# Substitutions in a minibinder against a bacterial amidase

The target is a bacterial N-acetylmuramoyl-L-alanine amidase.

Target sequence: MKLAALGLLLALAGCATTSTGLRAPEIISVDAWGGSTVASSMPPQRIDHITLHHQGEVWKEGTDVQAYLRRLQQWSRLTKRWADIPYHYVIAPDGRIYAARPLTQAGDTNTEYDPRGHALVMLVGNFEEQQPTAAQLHAAVALTAWLAREHKLGLDAIASHKDHSAQTVCPGKNLYAYLASGWFKAEVAKRL

Starting minibinder sequence: MKEYKKLTVEEAIELFLKEGSKDAPSKEEIEKIAEEMEENGDKFYLYDGGLAFEYNGEILYKF

Predicted starting complex, target first:
């Protein structure tokens, strides 16, 4: 009359609290900034690269980013005859992250490399002439870390436009310096 | 020295009726986009073989 089974564990509720790890950063949807939803007839791409871009134009303080995105979508479709904005994400100077082309669709580029398989992240500004803001850098790190986790990518998948094409200075020297120094990948690694 | 030639919306549409990528907008969609831009006060210019538009009082954007 002893050795009662206190071993009846209902503790099979060991939650699979695992582990895909990162919360997505806040991302402002195409709907929220007033863009058009663009359908694709192409099969979803598999992401195996994360590629940083800059806008390539000097950004003037006070410019309405959401109006810019609506016009960029119009011009991308009209001028380039692309399906949509060529990038998947856009990061404003205040660090807000905007969704653009659905990640399931291949991006576009004006240079010779094939952007299929690349998650394209554009930071607003011309980083040959301007510095990226601290807010932009932190947002780019957070987004890149989340994308790398979601797609099971290592740090070697992280690069910039000019790492894939000799035809461009994109992402601009002042942004590229954060990649070349190792700072960007080190910050991403802290979040993986 | 290159100059900006202002275009009508119809002239701008004709410049961009060319073969596009997979899922590129149709002619009807291009017409709608260009007309919406004009209704919103955008102006179209021919510059260096491409379209440009006015934003914040400046002619911007080559791709």
């Amino acid at each position: 009359m002893k050795l009662a089974a206190l071993g009846l564990l209902l503790a099979l509720a060991g939650c699979a609290t695992t582990s895909t790890g990162l919360r997505a950063p806040e991302i402002i949807s195409v709907d929220a900034w007033g863009g058009s939803t663009v359908a694709s007839s192409m099969p979803p791409q598999r992401i195996d690269h994360i590629t940083l871009h800059h806008q390539g134009e000097v950004w003037k303080e006070g410019t309405d980013v959401q109006a810019y995105l609506r016009r960029l979508q119009q011009w991308s479709r009209l001028t380039k005859r692309w399906a949509d904005i060529p990038y998947h994400y856009v990061i404003a100077p205040d660090g807000r992250i905007y969704a653009a082309r659905p990640l399931t669709q291949a991006g576009d580029t004006n240079t010779e490399y094939d952007p299929r398989g690349h998650a394209l992240v554009m930071l607003v500004g011309n980083f040959e002439e301007q510095q990226p803001t601290a807010a932009q850098l932190h947002a780019a790190v957070a987004l890149t870390a989340w994308l790398a986790r979601e797609h099971k990518l290592g740090l070697d998948a992280i690069a910039s436009h000019k790492d894939h094409s000799a035809q461009t200075v994109c992402p601009g020297k002042n942004l590229y310096a954060y990649l070349a120094s190792g700072w960007f990948k080190a910050e991403v690694a802290k979040r993986l | 020295m290159k100059e900006y030639k202002k275009l009508t919306v119809e002239e701008a549409i004709e410049l961009f009726l060319k073969e596009g990528s997979k899922d590129a907008p149709s002619k009807e969609e291009i017409e709608k986009i260009a007309e919406e831009m004009e209704e919103n006060g955008d102006k179209f210019y021919l510059y260096d073989g491409g379209l440009a538009f006015e934003y914040n009082g400046e002619i911007l954007y080559k791709f």

All structures here are computed, and each substitution's effect is inferred from a model's assessment of the interface, not measured.

## Trial 1: P25L

P25L, in a binder loop, ranks worse than the starting design. Leucine removes proline's backbone constraint, but neither sequence is placed reliably on the target, so contacts cannot explain the result. The start remains the working design.

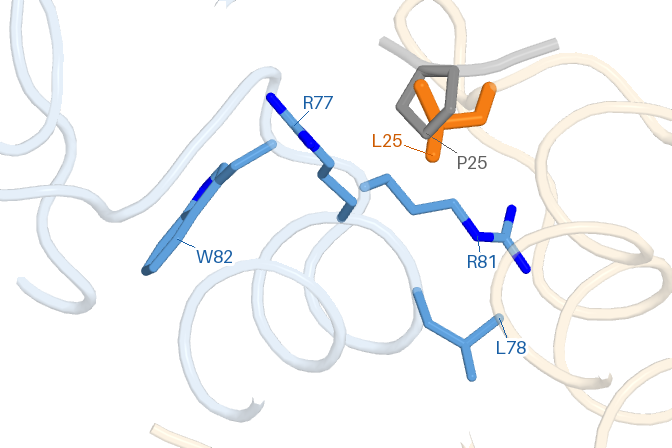
P25L near target R77, L78, R81 and W82, with the old side chain gray, the new one orange and target residues blue. Only one of the repeated predictions is pictured each time, with dashes for its possible hydrogen bonds; the text goes by what most predictions agree on, which may be fewer bonds.

## Trial 2: E19V and I33F

With E19V in a loop and I33F in helix 2, predicted affinity decreases, and both are dropped. One removes a negative charge and the other adds aromatic bulk, yet the binder's position stays uncertain.

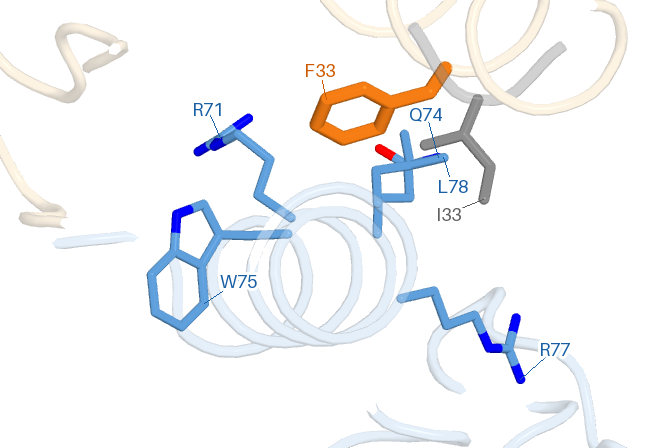
I33F with target R71, Q74, W75, R77 and L78.

## Trial 3: A24W and P25Q

The loop substitutions A24W and P25Q rank worse and are set aside. They put a large aromatic ring beside a flexible polar side chain, but give no dependable contacts to interpret.

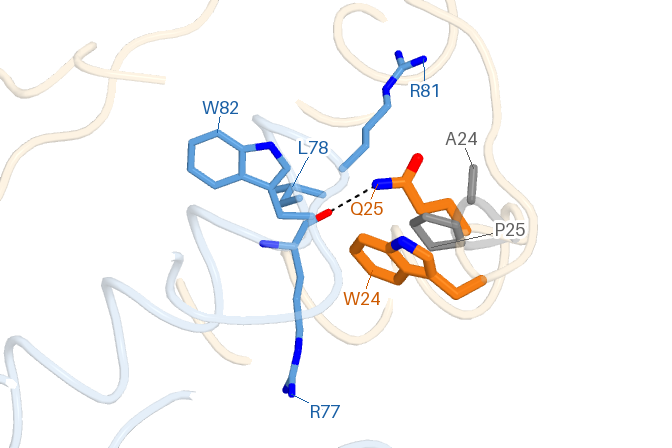
A24W and P25Q near target R77, L78, R81 and W82, with the old binder overlaid on the new pose.

## Trial 4: A34E and D42E

Combining A34E in helix 2 with D42E in a loop decreases predicted affinity, so neither is kept. Adding one acidic side chain and lengthening another leaves the binding geometry unresolved.

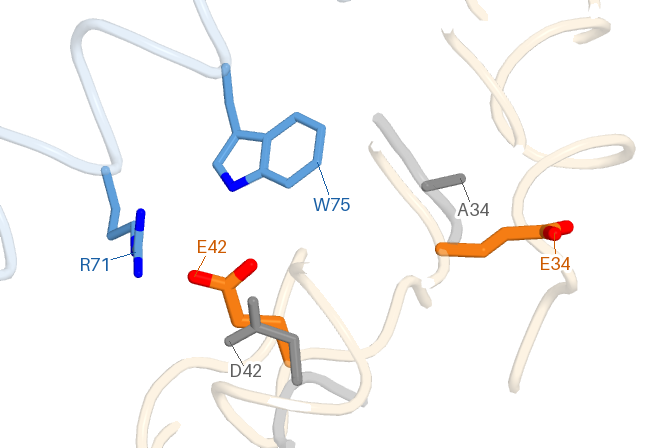
D42E and A34E near target R71 and W75, with the old binder superimposed on the new pose.

## Trial 5: E19S and A24L

E19S and A24L together rank worse and are discarded. The loop loses a charge and gains hydrophobic surface, still without a trustworthy placement that could show why.

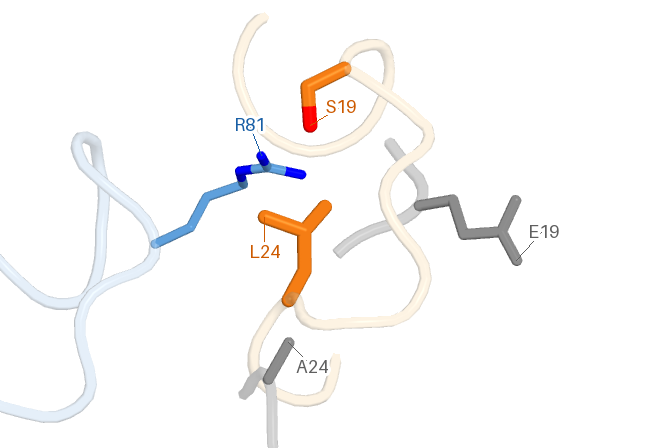
A24L and E19S near target R81, with the old binder aligned to the new pose.

## Trial 6: P25Y

P25Y leaves the ranking about the same and is not adopted. Tyrosine is tolerated at this loop position where leucine was not, but the complex is too uncertain to explain the difference.

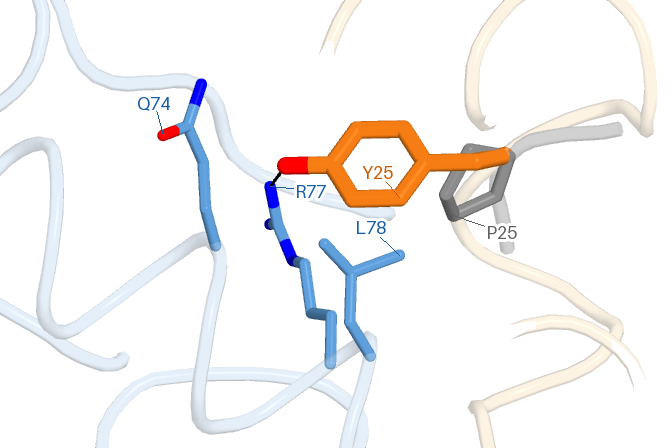
P25Y near target Q74, R77 and L78, with the old binder overlaid on the new pose.

## Trial 7: F16A

F16A, in helix 1, increases predicted affinity and gives a new working design. The binder now docks with confidence, and its A16 just grazes target L78 and R81. Since alanine makes so little contact, the benefit probably comes from removing a ring that obstructed close approach to the target.

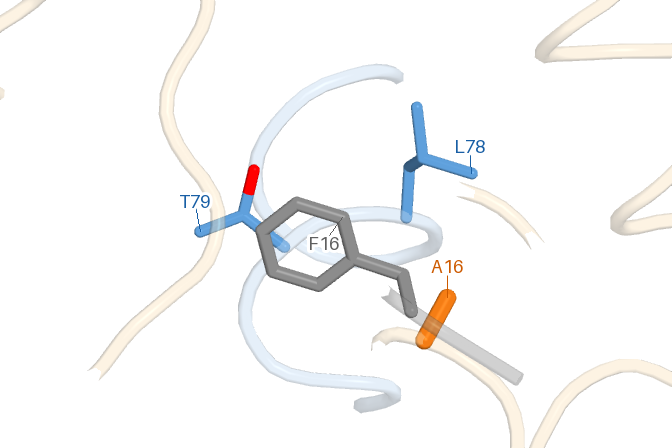
F16A with target L78 and T79.

## Trial 8: F44V and F53E

F44V in strand 1, paired with F53E in strand 2, ranks far worse. In the working design, binder F44 rests against target L78, and binder F53 against target R71 and W75. After the substitutions, reliable docking disappears. Losing hydrophobic cover over this target helix is a likely cause, though the two effects cannot be separated. Both phenylalanines stay.

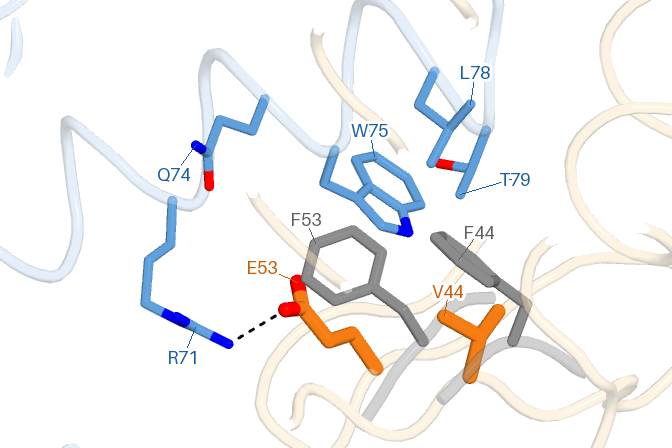
F53E and F44V with target R71, Q74, W75, L78 and T79.

## Trial 9: E19R

E19R reverses a loop charge, ranks better and is carried forward. With either side chain, the binder's backbone here hydrogen-bonds to target R81. That unchanged contact does not explain the gain, and neither does simple charge matching, since R81 is itself positive.

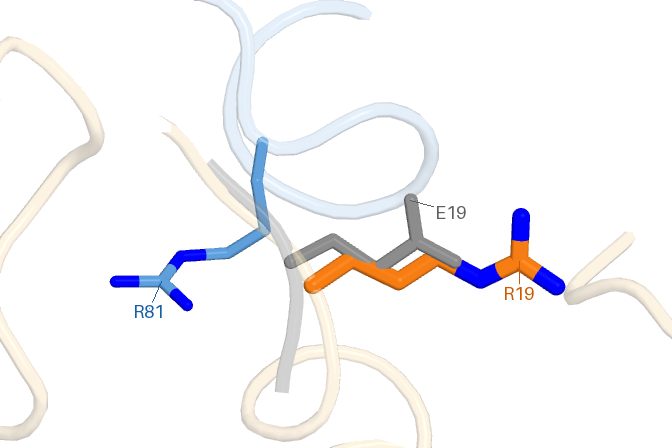
E19R beside target R81.

## Trial 10: D23E

Predicted affinity decreases with the loop substitution D23E. Binder D23 hydrogen-bonds to target S40 and S41, whereas glutamate keeps the S40 bond, loses S41 and leans on target M42. The charge is identical, so the shorter reach of aspartate seems to suit the serine pair. D23 is retained.

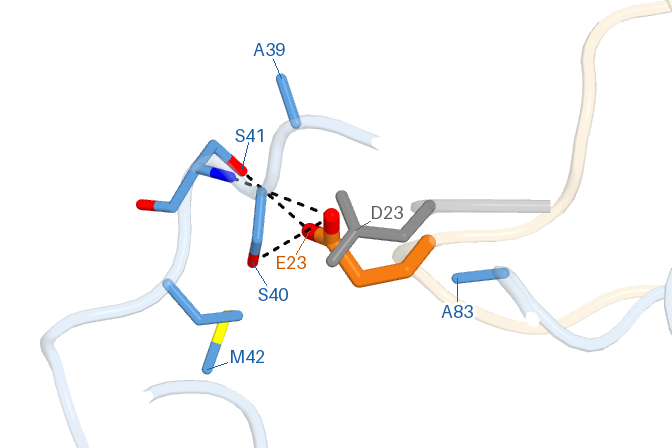
D23E with target A39, S40, S41, M42 and A83.

## Trial 11: F44Y

F44Y, in strand 1, ranks worse and is dropped. Both rings lie against target L78, so the contacts offer no clear reason. Tyrosine's hydroxyl may be costly to accommodate in a hydrophobic setting.

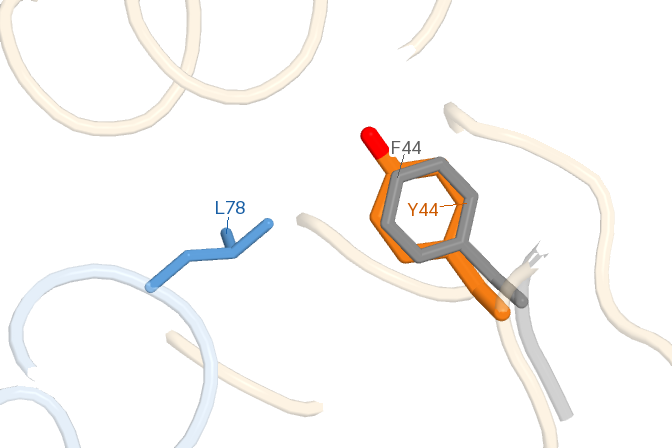
F44Y beside target L78.

## Trial 12: K22R

K22R increases predicted affinity and enters the working design. The loop's lysine has no consistent target partner. Arginine forms a salt bridge with target D108, hydrogen-bonds to the backbone of target G107 and lies against target M42. Binder S21 also gains a hydrogen bond to the backbone of target R81. Arginine's broad guanidinium group can engage several acceptors at once, which apparently outweighs the nearby positive charge of target R101.

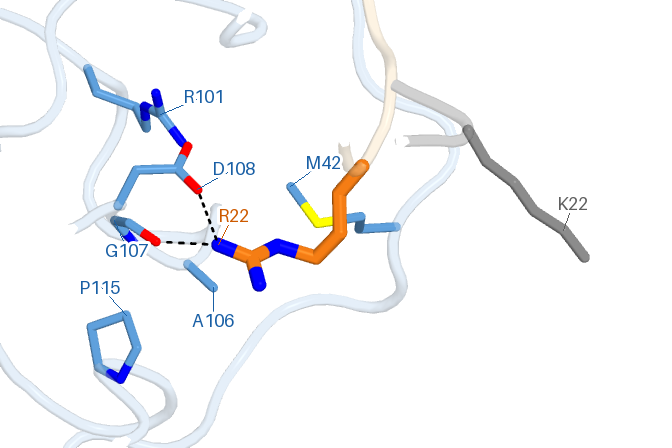
K22R near target M42, R101, G107 and D108, with the old binder superimposed on the new pose.

## Trial 13: P25L

Tried again in the current working design, P25L ranks worse. Proline nestles against target R77, R81 and W82. Leucine keeps the backbone hydrogen bond to R81 but packs against target V38, R77 and A83.

Elsewhere, binder E54 and F63 gain contacts with target R71, and F63 with target Y68, while binder D23 loses its packing against target S40 and its hydrogen bonds to target S41. Proline may hold the loop in a shape that positions D23, and it stays.

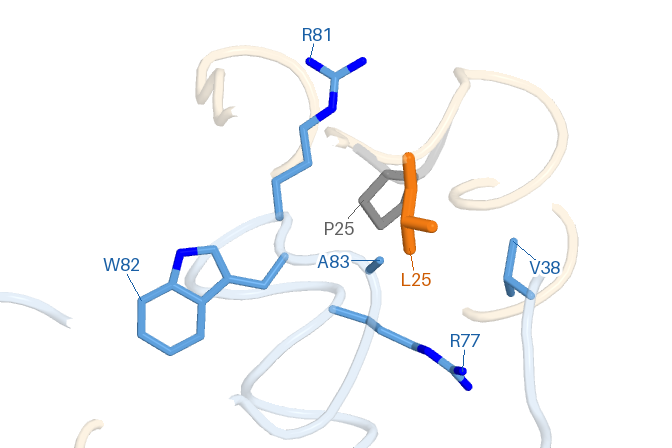
P25L with target V38, R77, R81, W82 and A83.

## Trial 14: L60K

With L60K in strand 3, predicted affinity is essentially unchanged. Leucine only brushes target E57, while lysine forms a salt bridge with it. Such a pair may gain little because both charges give up favorable interactions with water. The working design keeps leucine.

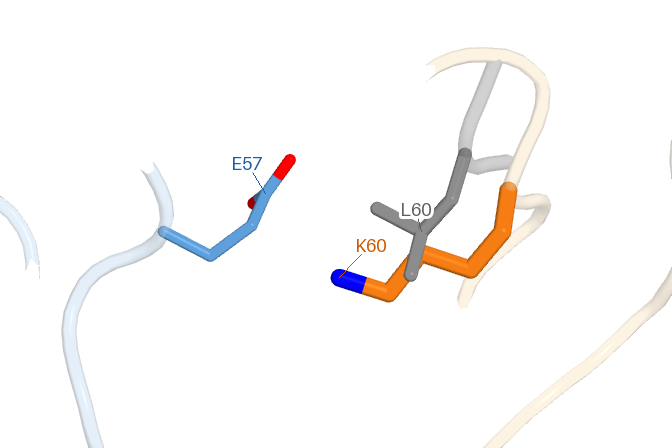
L60K beside target E57.

## Trial 15: R19E and S26Q

The loop substitutions R19E and S26Q rank far worse and are rejected. By now, binder R19 hydrogen-bonds to the backbone of target T79 and lies along target K80 and R81. Glutamate retains only the bond from its own backbone to R81. At binder position 26, glutamine loses serine's faint contact with that same residue.

The binder also loses contacts with target S41, W75 and W82, while gaining one with target Y68. Trial 9 points to the loss of arginine as a cause, but S26Q may contribute.

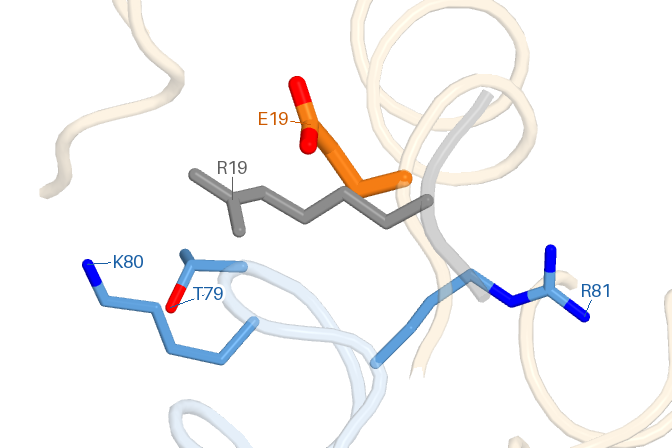
R19E with target T79, K80 and R81.

## Trial 16: A16Q

A16Q, in helix 1, sharply decreases predicted affinity. Glutamine preserves alanine's packing against target L78 and adds hydrogen bonds to the backbone of target L78 and T79, plus one from its own backbone to target R81. However, binder L17 loses its backbone bond to R81, and binder R19 and D23 lose packing against target K80 and S40, respectively.

As with phenylalanine, the larger residue probably crowds the interface, costing more than its new bonds return. Alanine remains.

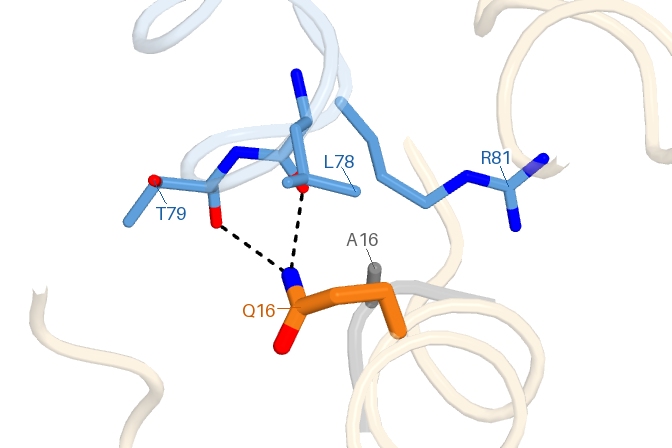
A16Q with target L78, T79 and R81.

## Trial 17: G20I and F53V

G20I in the loop and F53V in strand 2 together rank better, and both are carried forward. Binder position 20 makes no lasting target contact before or after. At position 53, valine keeps phenylalanine's contact with target W75 but not T79, and binder L60 now also meets W75. Binder S21 loses its bond to target R81, and binder R22 its packing against target M42.

Valine might leave room for L60, or isoleucine might stiffen the loop, but neither substitution is tested alone.

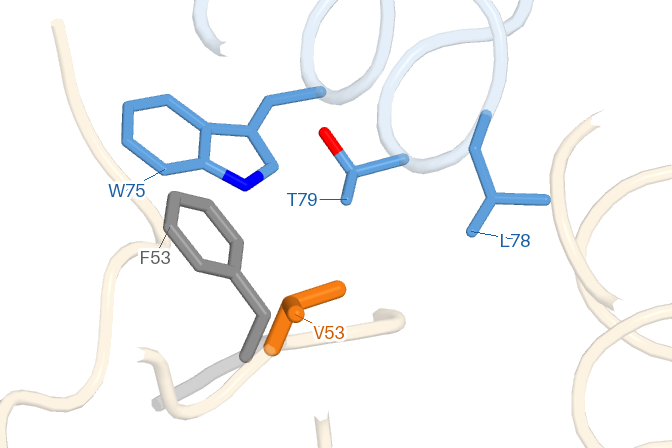
F53V with target W75, L78 and T79.

## Trial 18: D42A

The loop substitution D42A ranks about level with the working design and is not taken up. Alanine gives up aspartate's salt bridge with target R71. Binder Y61 gains packing against target Y68 and L72, while binder M37, Y55 and F63 lose contacts with target L78, W75 and L72, respectively. Either the bridge contributes little or the rearrangement offsets its loss.

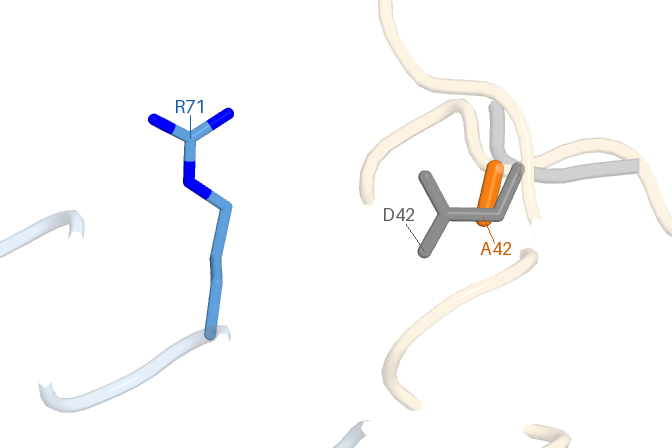
D42A beside target R71.

## What the target wants from a binder

The best design comes from trial 17 and carries F16A, E19R, G20I, K22R and F53V. It ranks far better than the start, with a confidently predicted interface.

Final sequence: MKEYKKLTVEEAIELALKRISRDAPSKEEIEKIAEEMEENGDKFYLYDGGLAVEYNGEILYKF

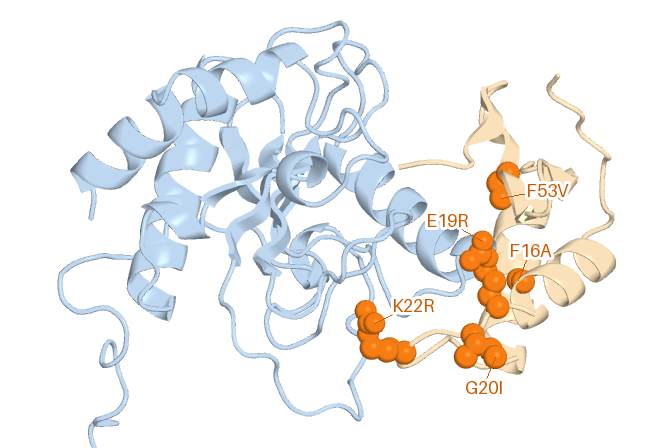
The final complex, with the target pale blue, the binder pale orange and side chains that differ from the start as orange spheres.

The predictions favor hydrophobic cover over the target helix bearing W75 and L78. Binder A16, I30, A34, M37, F44 and L51 surround target L78, while binder V53, Y55 and L60 meet target W75. Binder F63 extends this surface to target L72, S76, K80 and W82. Among the residues tried, small alanine does best at binder position 16, and phenylalanine beats tyrosine at 44. Valine at 53 is supported only alongside I20.

In the binder's loop, the predictions favor arginine at 19 against target T79 to R81, arginine at 22 reaching target G107 and D108, a short aspartate at 23 for target S40 and S41, and proline at 25 against target R77, R81 and W82.

They argue against bulk at binder position 16, glutamate at 19 or 23, leucine at 25, and combining a smaller residue at 44 with an acid at 53. Adding a salt bridge at 60 or removing one at 42 makes little predicted difference, so a new contact is best judged together with what happens across the rest of the interface.